Engineer: The target is a HEAT repeat domain-containing protein from Chloroflexota, possibly a single domain of it. Its site spans helices and adjoining loops, and the binder is an antibody Fv.

Target: MMTDNVNKLEYLLKQLNHVITSMRYSAARALGEYGDPAAIEPLLQTLKNDPVPAVRDAARIALLELGVDPTFAD

Starting design: VH: EVQLVQSGAEVKKPGDSLKISCKGSGYTLTKYWIGWVRQKPGKGLEWMGIINPNNSDTRYSPSSLGQVSISVDKSISTAYLQWSSLKASDTAMYYCARLQFVVVDGTVLPGLAYWGQGTLVTVSS VL: QSVLTQPPSVSAAPGQKVTISCSGSNSIIEKNSVSWYQQLPETAPKLLIYEKGVRASGIPDRFSGSKSGTSATLGITGLQTGDEADYYCGTHIDNGLTTVFGTGTKVTVL

Predicted starting complex, target first:
Amino acid sequence: MMTDNVNKLEYLLKQLNHVITSMRYSAARALGEYGDPAAIEPLLQTLKNDPVPAVRDAARIALLELGVDPTFAD
Amino acid sequence: EVQLVQSGAEVKKPGDSLKISCKGSGYTLTKYWIGWVRQKPGKGLEWMGIINPNNSDTRYSPSSLGQVSISVDKSISTAYLQWSSLKASDTAMYYCARLQFVVVDGTVLPGLAYWGQGTLVTVSS
Amino acid sequence: QSVLTQPPSVSAAPGQKVTISCSGSNSIIEKNSVSWYQQLPETAPKLLIYEKGVRASGIPDRFSGSKSGTSATLGITGLQTGDEADYYCGTHIDNGLTTVFGTGTKVTVL
Repeated sequence: MMTDNVNKLEYLLKQLNHVITSMRYSAARALGEYGDPAAIEPLLQTLKNDPVPAVRDAARIALLELGVDPTFAD
Repeated sequence: EVQLVQSGAEVKKPGDSLKISCKGSGYTLTKYWIGWVRQKPGKGLEWMGIINPNNSDTRYSPSSLGQVSISVDKSISTAYLQWSSLKASDTAMYYCARLQFVVVDGTVLPGLAYWGQGTLVTVSS
Repeated sequence: QSVLTQPPSVSAAPGQKVTISCSGSNSIIEKNSVSWYQQLPETAPKLLIYEKGVRASGIPDRFSGSKSGTSATLGITGLQTGDEADYYCGTHIDNGLTTVFGTGTKVTVL
């Protein structure tokens, strides 16, 4: 369905703020694979602010997968 | 070394089909969107559209939608621009370019950091 | 498609400074990241500067960029004959997936 991609992006972006750590981790990794640059700003917020190092690392990996220059400032 | 190498110049007639290519090397192709930019003789740069080589998600400018097809074959690291029926007004130089993001002070800065050498398409009767 | 207006041409003697403006309607410059491209004669465009004055790799600091209100500006100091080229601004909309180019400015070194 044409709307499945829009719903999937919106779903993953919401899960990036989930109360459960594993859900945030999985969402960050899925956003990187999905490849839509709309996720870049939300992932930067996760990288900066998420309390869990593993989730921050997942956001870093996702940003690289989205074509963000690896020399970007933290 | 990052390179985008495009197919050679084409001389065509109105109504001909054509597929031109842009091959990426020196980087992981699936991480970067590839855009297409047209430059008609003596004119400026005009955006045509862009493709995600990983999943083929494709976005077209209004002037290109329905007029041209953008595609990718990720197995050979190559993006394509294709016409089913060329017009004389399609005479132009066509560039591919790789979209890159840098982050400065938390701000996302896009740029077309790498360009192919161009493919000249001439359509005349 | 939106139009980004640039002066058609500017010229100066070697060693002087030129500036190239880029302006648009509907807050396109204010709302979106602006980058600048150089197209030397018979060559592909080359990225010079991202927004915030961030130069691409290998670009000398004679090239600078700024943005104020509805206008963005490229500055070239110490003008050299090798700087004779067409220059384009580009705004990045749709999260970077669309680039709107300016009308282009030819720089002539006298």

Analyst: Structures and outcomes here are computed rather than measured, with each substitution's effect inferred from the modelled interface. Numbering runs sequentially along each chain, without an antibody scheme.

Engineer: Take VH phenylalanine 101 to tryptophan, in CDR-H3. Phe101 rests against target Pro37, Ile40 and Val68, with backbone hydrogen bonds to Gly67 and Asp69. Is that a help, a hindrance or neither?

Analyst: A large predicted hindrance, so the starting design remains the current lead. No reliable bound arrangement emerges; the double ring may be too bulky.

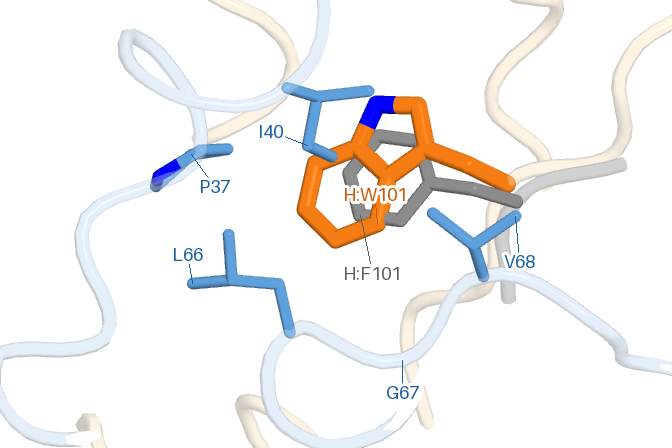
VH phenylalanine 101 to tryptophan near target Pro37, Ile40 and Val68, with the old side chain gray, the new orange and target residues blue. Each close-up shows one of several predicted models, with close polar atoms joined by dashes; only those that persist from model to model count as bonds in the text.

Engineer: What is the expected outcome of VH arginine 59 to asparagine with VH glycine 106 to arginine? Arg59, in CDR-H2, forms a salt bridge with target Asp36; Gly106, in CDR-H3, grazes target Glu41 and Leu44.

Analyst: Probably much diminished binding. The complex cannot be modelled confidently, and neither substitution can be blamed individually.

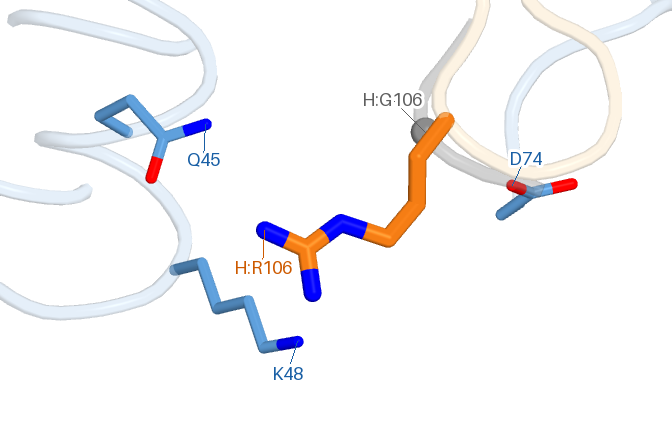
VH glycine 106 to arginine, with target Gln45, Lys48 and Asp74.

Engineer: In CDR-L3, VL Leu97 leans on target Pro37. Is leucine 97 to arginine deleterious?

Analyst: Yes, severely, by prediction, leaving no dependable placement. A charged side chain probably suits proline's nonpolar ring poorly.

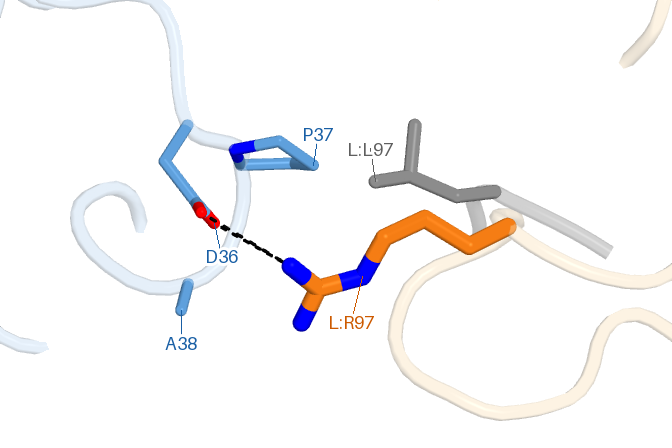
VL leucine 97 to arginine, with target Asp36, Pro37 and Ala38.

Engineer: Does VH arginine 59 to methionine alone, replacing the salt-bridge partner of target Asp36, leave affinity intact?

Analyst: No, predicted affinity drops sharply, and the binder's position becomes uncertain. Both candidates lacking Arg59 fare badly, so its charge may matter near this acidic surface.

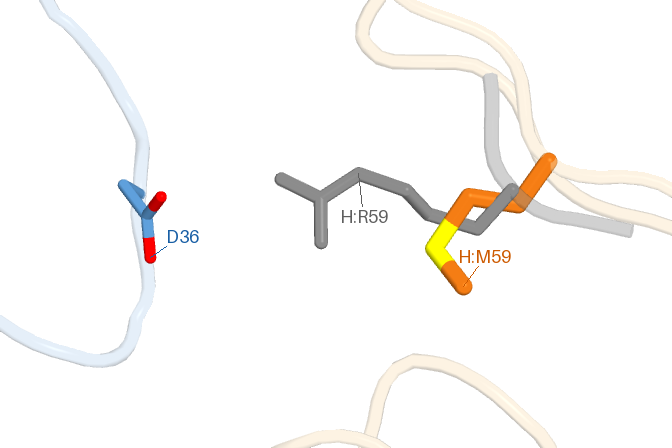
VH arginine 59 to methionine, with target Asp36.

Engineer: Describe the affinity change from VH leucine 29 to glycine with VL asparagine 95 to tyrosine. Leu29, in CDR-H1, has no steady target contact; Asn95, in CDR-L3, touches target Pro37 and Ala38.

Analyst: Predicted affinity rises, making this the current lead. Tyr95 covers the same residues, perhaps more fully, and Gly29 makes no steady contact, but their contributions cannot be separated. VH Lys31 gains contact with target Glu33 and loses a backbone bond to Gly67. The VH Arg59 salt bridge also disappears, so that bridge alone may not explain the earlier losses.

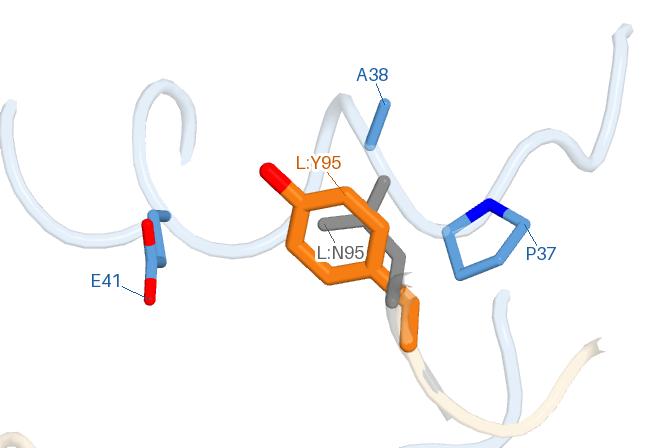
VL asparagine 95 to tyrosine, with target Pro37, Ala38 and Glu41.

Engineer: In CDR-H1, VH Trp33 sits against target Pro37 and hydrogen-bonds to the Gly35 backbone. Does the tryptophan 33 to tyrosine candidate hold on more tightly?

Analyst: Seemingly not; its modelled grip loosens. Tyr33 keeps the Pro37 contact but loses the bond, suggesting that tryptophan's ring NH matters. A new hydrogen bond from VL Tyr95 to target Glu41 does not compensate.

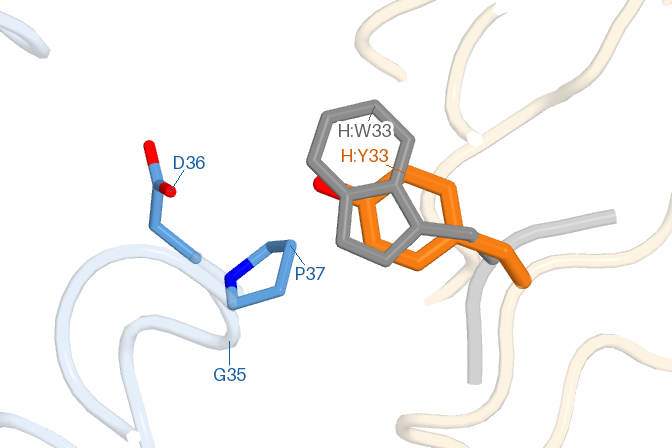
VH tryptophan 33 to tyrosine, with target Gly35, Asp36 and Pro37.

Engineer: What is your verdict on VH glutamine 100 to isoleucine? In the current lead, this CDR-H3 residue only brushes target Gly67 and Asp69.

Analyst: A predicted help, and it becomes the current lead. Ile100 touches them just as lightly, so its contacts don't explain the gain. Elsewhere, VH Asp57 no longer sits close to target Asp36, possibly easing repulsion.

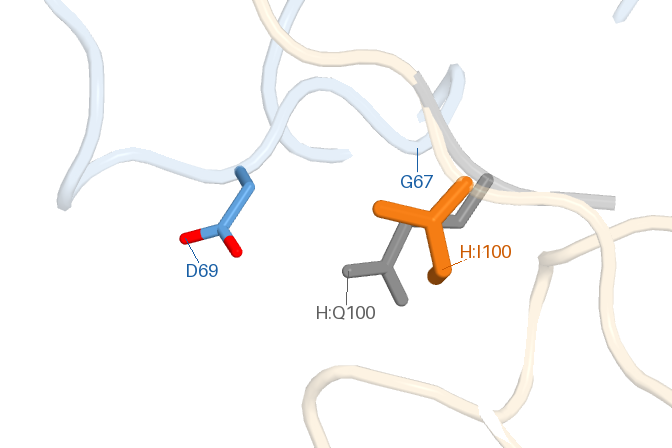
VH glutamine 100 to isoleucine, with target Gly67 and Asp69.

Engineer: VH Phe101 now lies against target Pro37, Ile40, Gly67 and Val68. What is expected from phenylalanine 101 to methionine?

Analyst: Much weaker binding is expected. Met101 keeps the backbone bonds but misses Pro37, while VH Lys31 loses its contacts with target Glu33 and Glu65. A flexible chain probably fills this space less well than a flat ring.

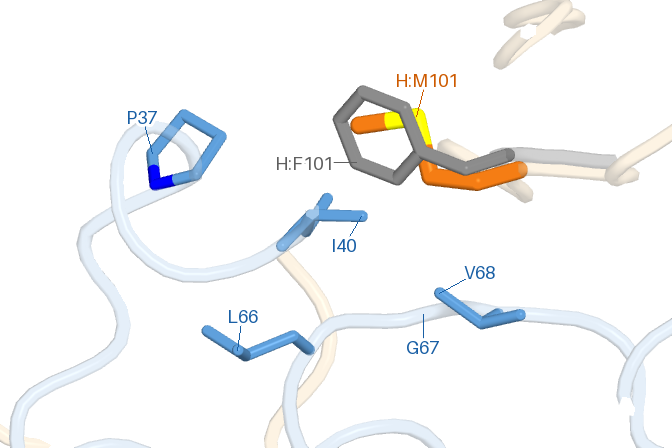
VH phenylalanine 101 to methionine, with target Pro37, Ile40 and Val68.

Engineer: Is VH phenylalanine 101 to leucine with VL tyrosine 95 to glutamate deleterious? Both rings contact the patch around target Pro37.

Analyst: Yes, strongly so in the prediction, with no trustworthy complex. Removing both rings and adding negative charge near an acidic surface could each contribute.

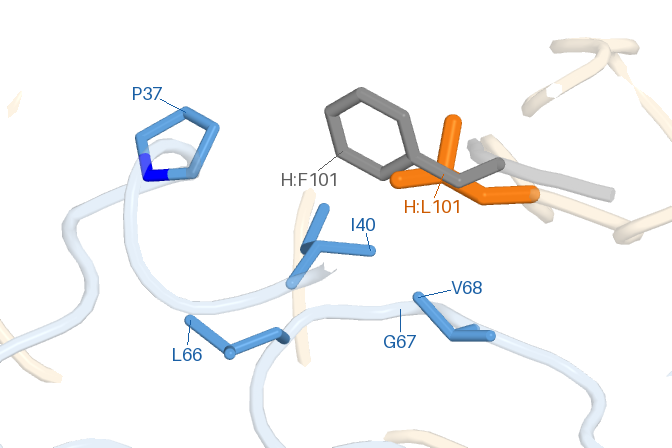
VH phenylalanine 101 to leucine, with target Pro37, Ile40 and Val68.

Engineer: Does VH phenylalanine 101 to tyrosine, against target Pro37, Ile40, Gly67 and Val68, leave affinity intact?

Analyst: Yes, predicted affinity is about intact, and the current lead stays. Tyr101 retains those contacts and the backbone bonds, probably because its ring has the same shape. VH Lys31 loses its salt bridge to target Glu33.

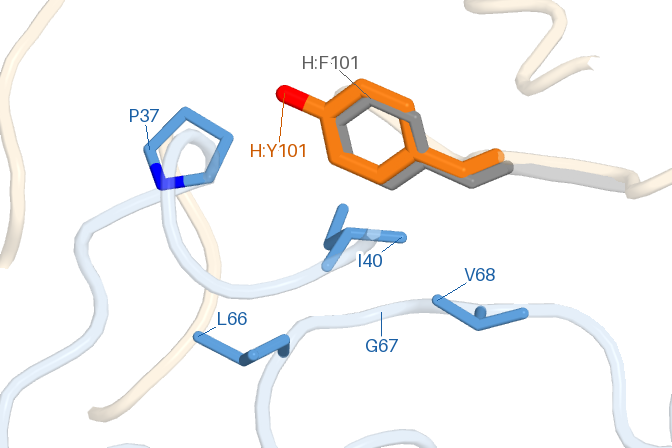
VH phenylalanine 101 to tyrosine, with target Pro37, Ile40 and Val68.

Engineer: In CDR-H1, VH Lys31 makes that bridge and touches target Glu65. Describe the effect of lysine 31 to tyrosine.

Analyst: Predicted affinity holds steady, so it is not adopted. Tyr31 keeps the Glu65 contact without the bridge, which therefore seems dispensable.

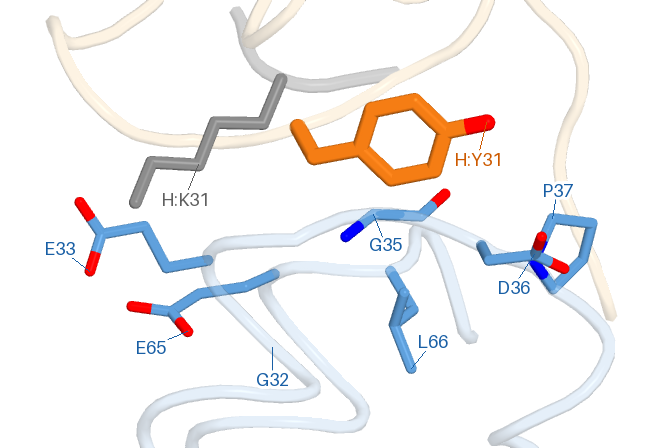
VH lysine 31 to tyrosine, with target Glu33 and Glu65.

Engineer: Does VH phenylalanine 101 to serine, replacing the ring against target Pro37, Ile40, Gly67 and Val68, tighten the hold?

Analyst: Seemingly not; the computed grip loosens greatly. Ser101 keeps only the backbone bonds, which apparently cannot suffice without nonpolar packing. VL Tyr95 also trades its contact with target Ala38 for a hydrogen bond to Glu41.

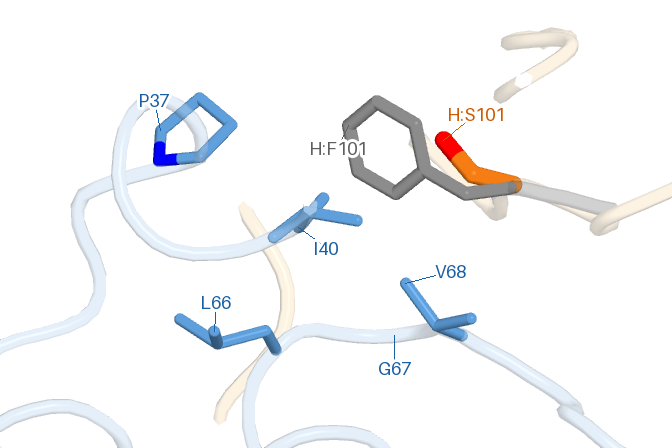
VH phenylalanine 101 to serine, with target Pro37, Ile40 and Val68.

Engineer: In CDR-H2, VH Asn52 hydrogen-bonds to the backbone of target Tyr34. Is asparagine 52 to histidine a help, a hindrance or neither?

Analyst: A predicted help, carried into the current lead. His52 gives up that bond and settles against target Gly35. Glycine leaves its backbone exposed, which may suit a flat ring.

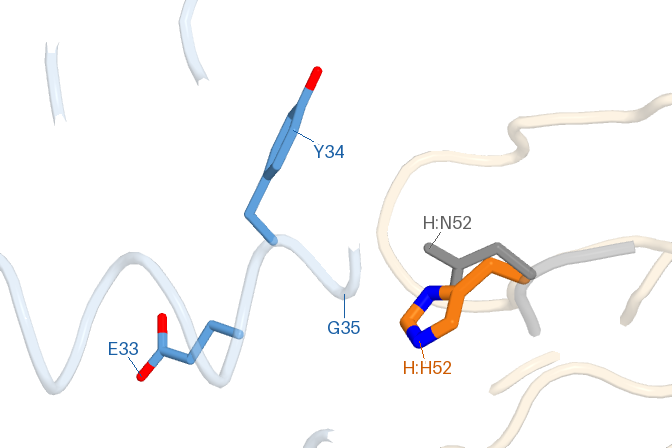
VH asparagine 52 to histidine, with target Glu33, Tyr34 and Gly35.

Engineer: In CDR-L2, VL Val54 skims target Phe72. What is the expected outcome of valine 54 to arginine?

Analyst: Probably unchanged binding, so valine stays. Arg54 hydrogen-bonds to target Thr71, while VH Phe101 loses its packing against target Gly67; the two may offset each other.

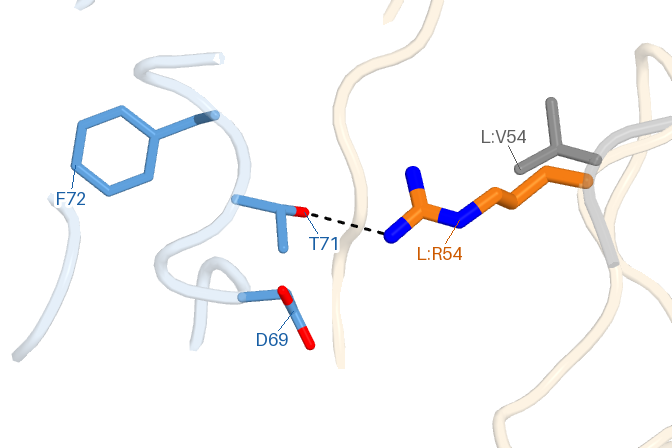
VL valine 54 to arginine, with target Asp69, Thr71 and Phe72.

Engineer: In CDR-H1, VH Tyr32 lies over target Gly67. Is tyrosine 32 to tryptophan deleterious?

Analyst: No, it is predicted to be neutral, and is not kept. Trp32 retains that contact and bonds to the backbone of target Leu64, perhaps merely replacing a hydrogen bond to water.

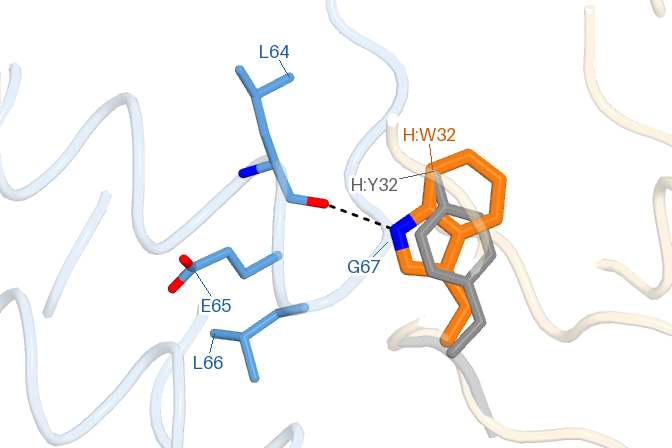
VH tyrosine 32 to tryptophan, with target Leu64 and Gly67.

Engineer: Does VH asparagine 54 to alanine with VL tyrosine 95 to leucine leave affinity intact? Asn54, in CDR-H2, hydrogen-bonds to the backbone of target Glu33; Tyr95 covers target Pro37 and Ala38.

Analyst: No, predicted affinity drops. Ala54 has no stable contact, and Leu95 reaches only Pro37. Either loss could be responsible.

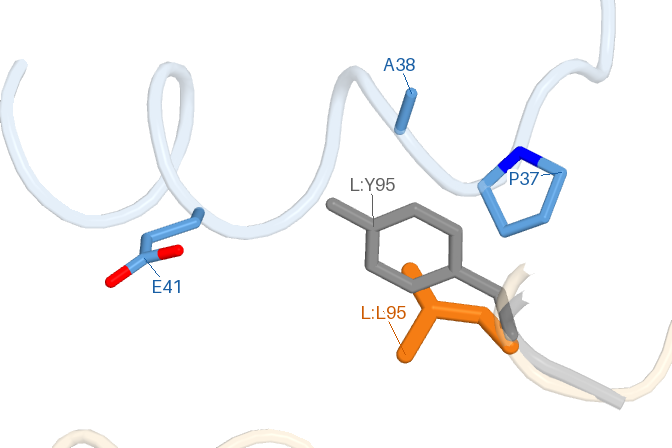
VL tyrosine 95 to leucine, with target Pro37, Ala38 and Glu41.

Engineer: Describe the effect of VL lysine 31 to aspartate with VL valine 54 to arginine. Lys31, in CDR-L1, lacks steady target contact, and Val54 grazes target Phe72.

Analyst: Predicted affinity holds steady, and the current lead stands. Arg54 again bonds to target Thr71 as VH Phe101 loses packing against target Gly67. Asp31 makes no lasting contact and seems to add little.

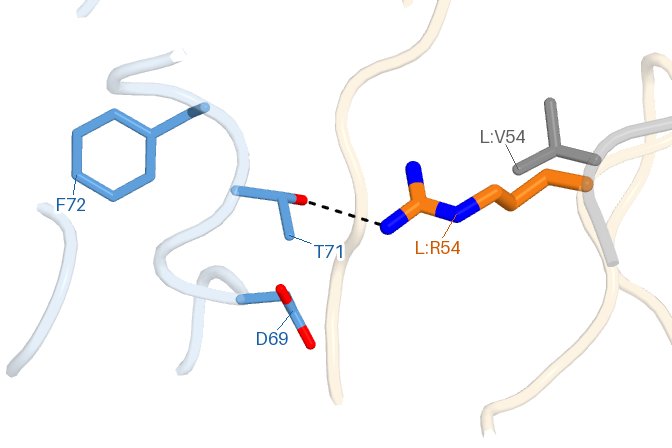
VL valine 54 to arginine, with target Asp69, Thr71 and Phe72.

Engineer: Which design is best overall?

Analyst: The one combining VH leucine 29 to glycine, asparagine 52 to histidine and glutamine 100 to isoleucine with VL asparagine 95 to tyrosine. It is predicted to bind far better than the start, with a confidently modelled interface.

Final design: VH: EVQLVQSGAEVKKPGDSLKISCKGSGYTGTKYWIGWVRQKPGKGLEWMGIIHPNNSDTRYSPSSLGQVSISVDKSISTAYLQWSSLKASDTAMYYCARLIFVVVDGTVLPGLAYWGQGTLVTVSS VL: QSVLTQPPSVSAAPGQKVTISCSGSNSIIEKNSVSWYQQLPETAPKLLIYEKGVRASGIPDRFSGSKSGTSATLGITGLQTGDEADYYCGTHIDYGLTTVFGTGTKVTVL

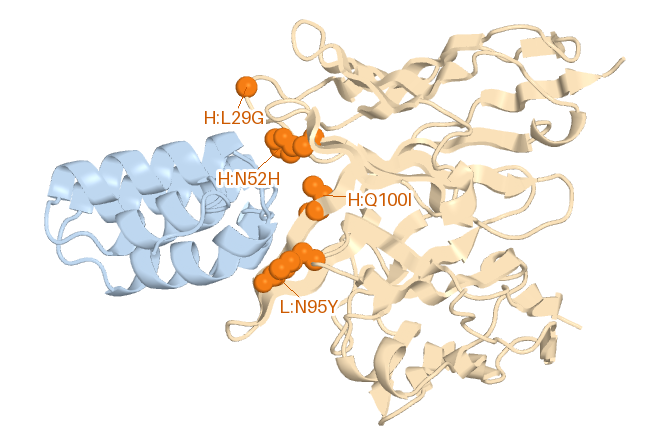
The final complex, with the target pale blue, the binder pale orange and side chains that differ from the start as orange spheres.

Engineer: What does this target want from a binder?

Analyst: The predictions favor nonpolar cover around target Pro37 and Ile40, bordered by hydrogen bonds to the target's backbone. Central is a single aromatic ring at VH 101, phenylalanine or tyrosine, whose backbone pairs with target Gly67 and Asp69. VH Trp33, VL Tyr95 and VL Leu97 surround target Pro37, while VH His52 covers target Gly35. VH Asn54 and Asn55 add bonds to the target's backbone, and the CDR-H3 valines extend the packing, though none of these is tested alone. Isoleucine is favored over glutamine at VH 100, and arginine is worth retaining at VH 59, both for uncertain reasons.

The predictions disfavor a larger ring or a nonaromatic residue at VH 101, tyrosine at VH 33 and arginine at VL 97. Extra hydrogen bonds at the rim bring no clear predicted gain, so preserving the close fit around target Pro37 comes first.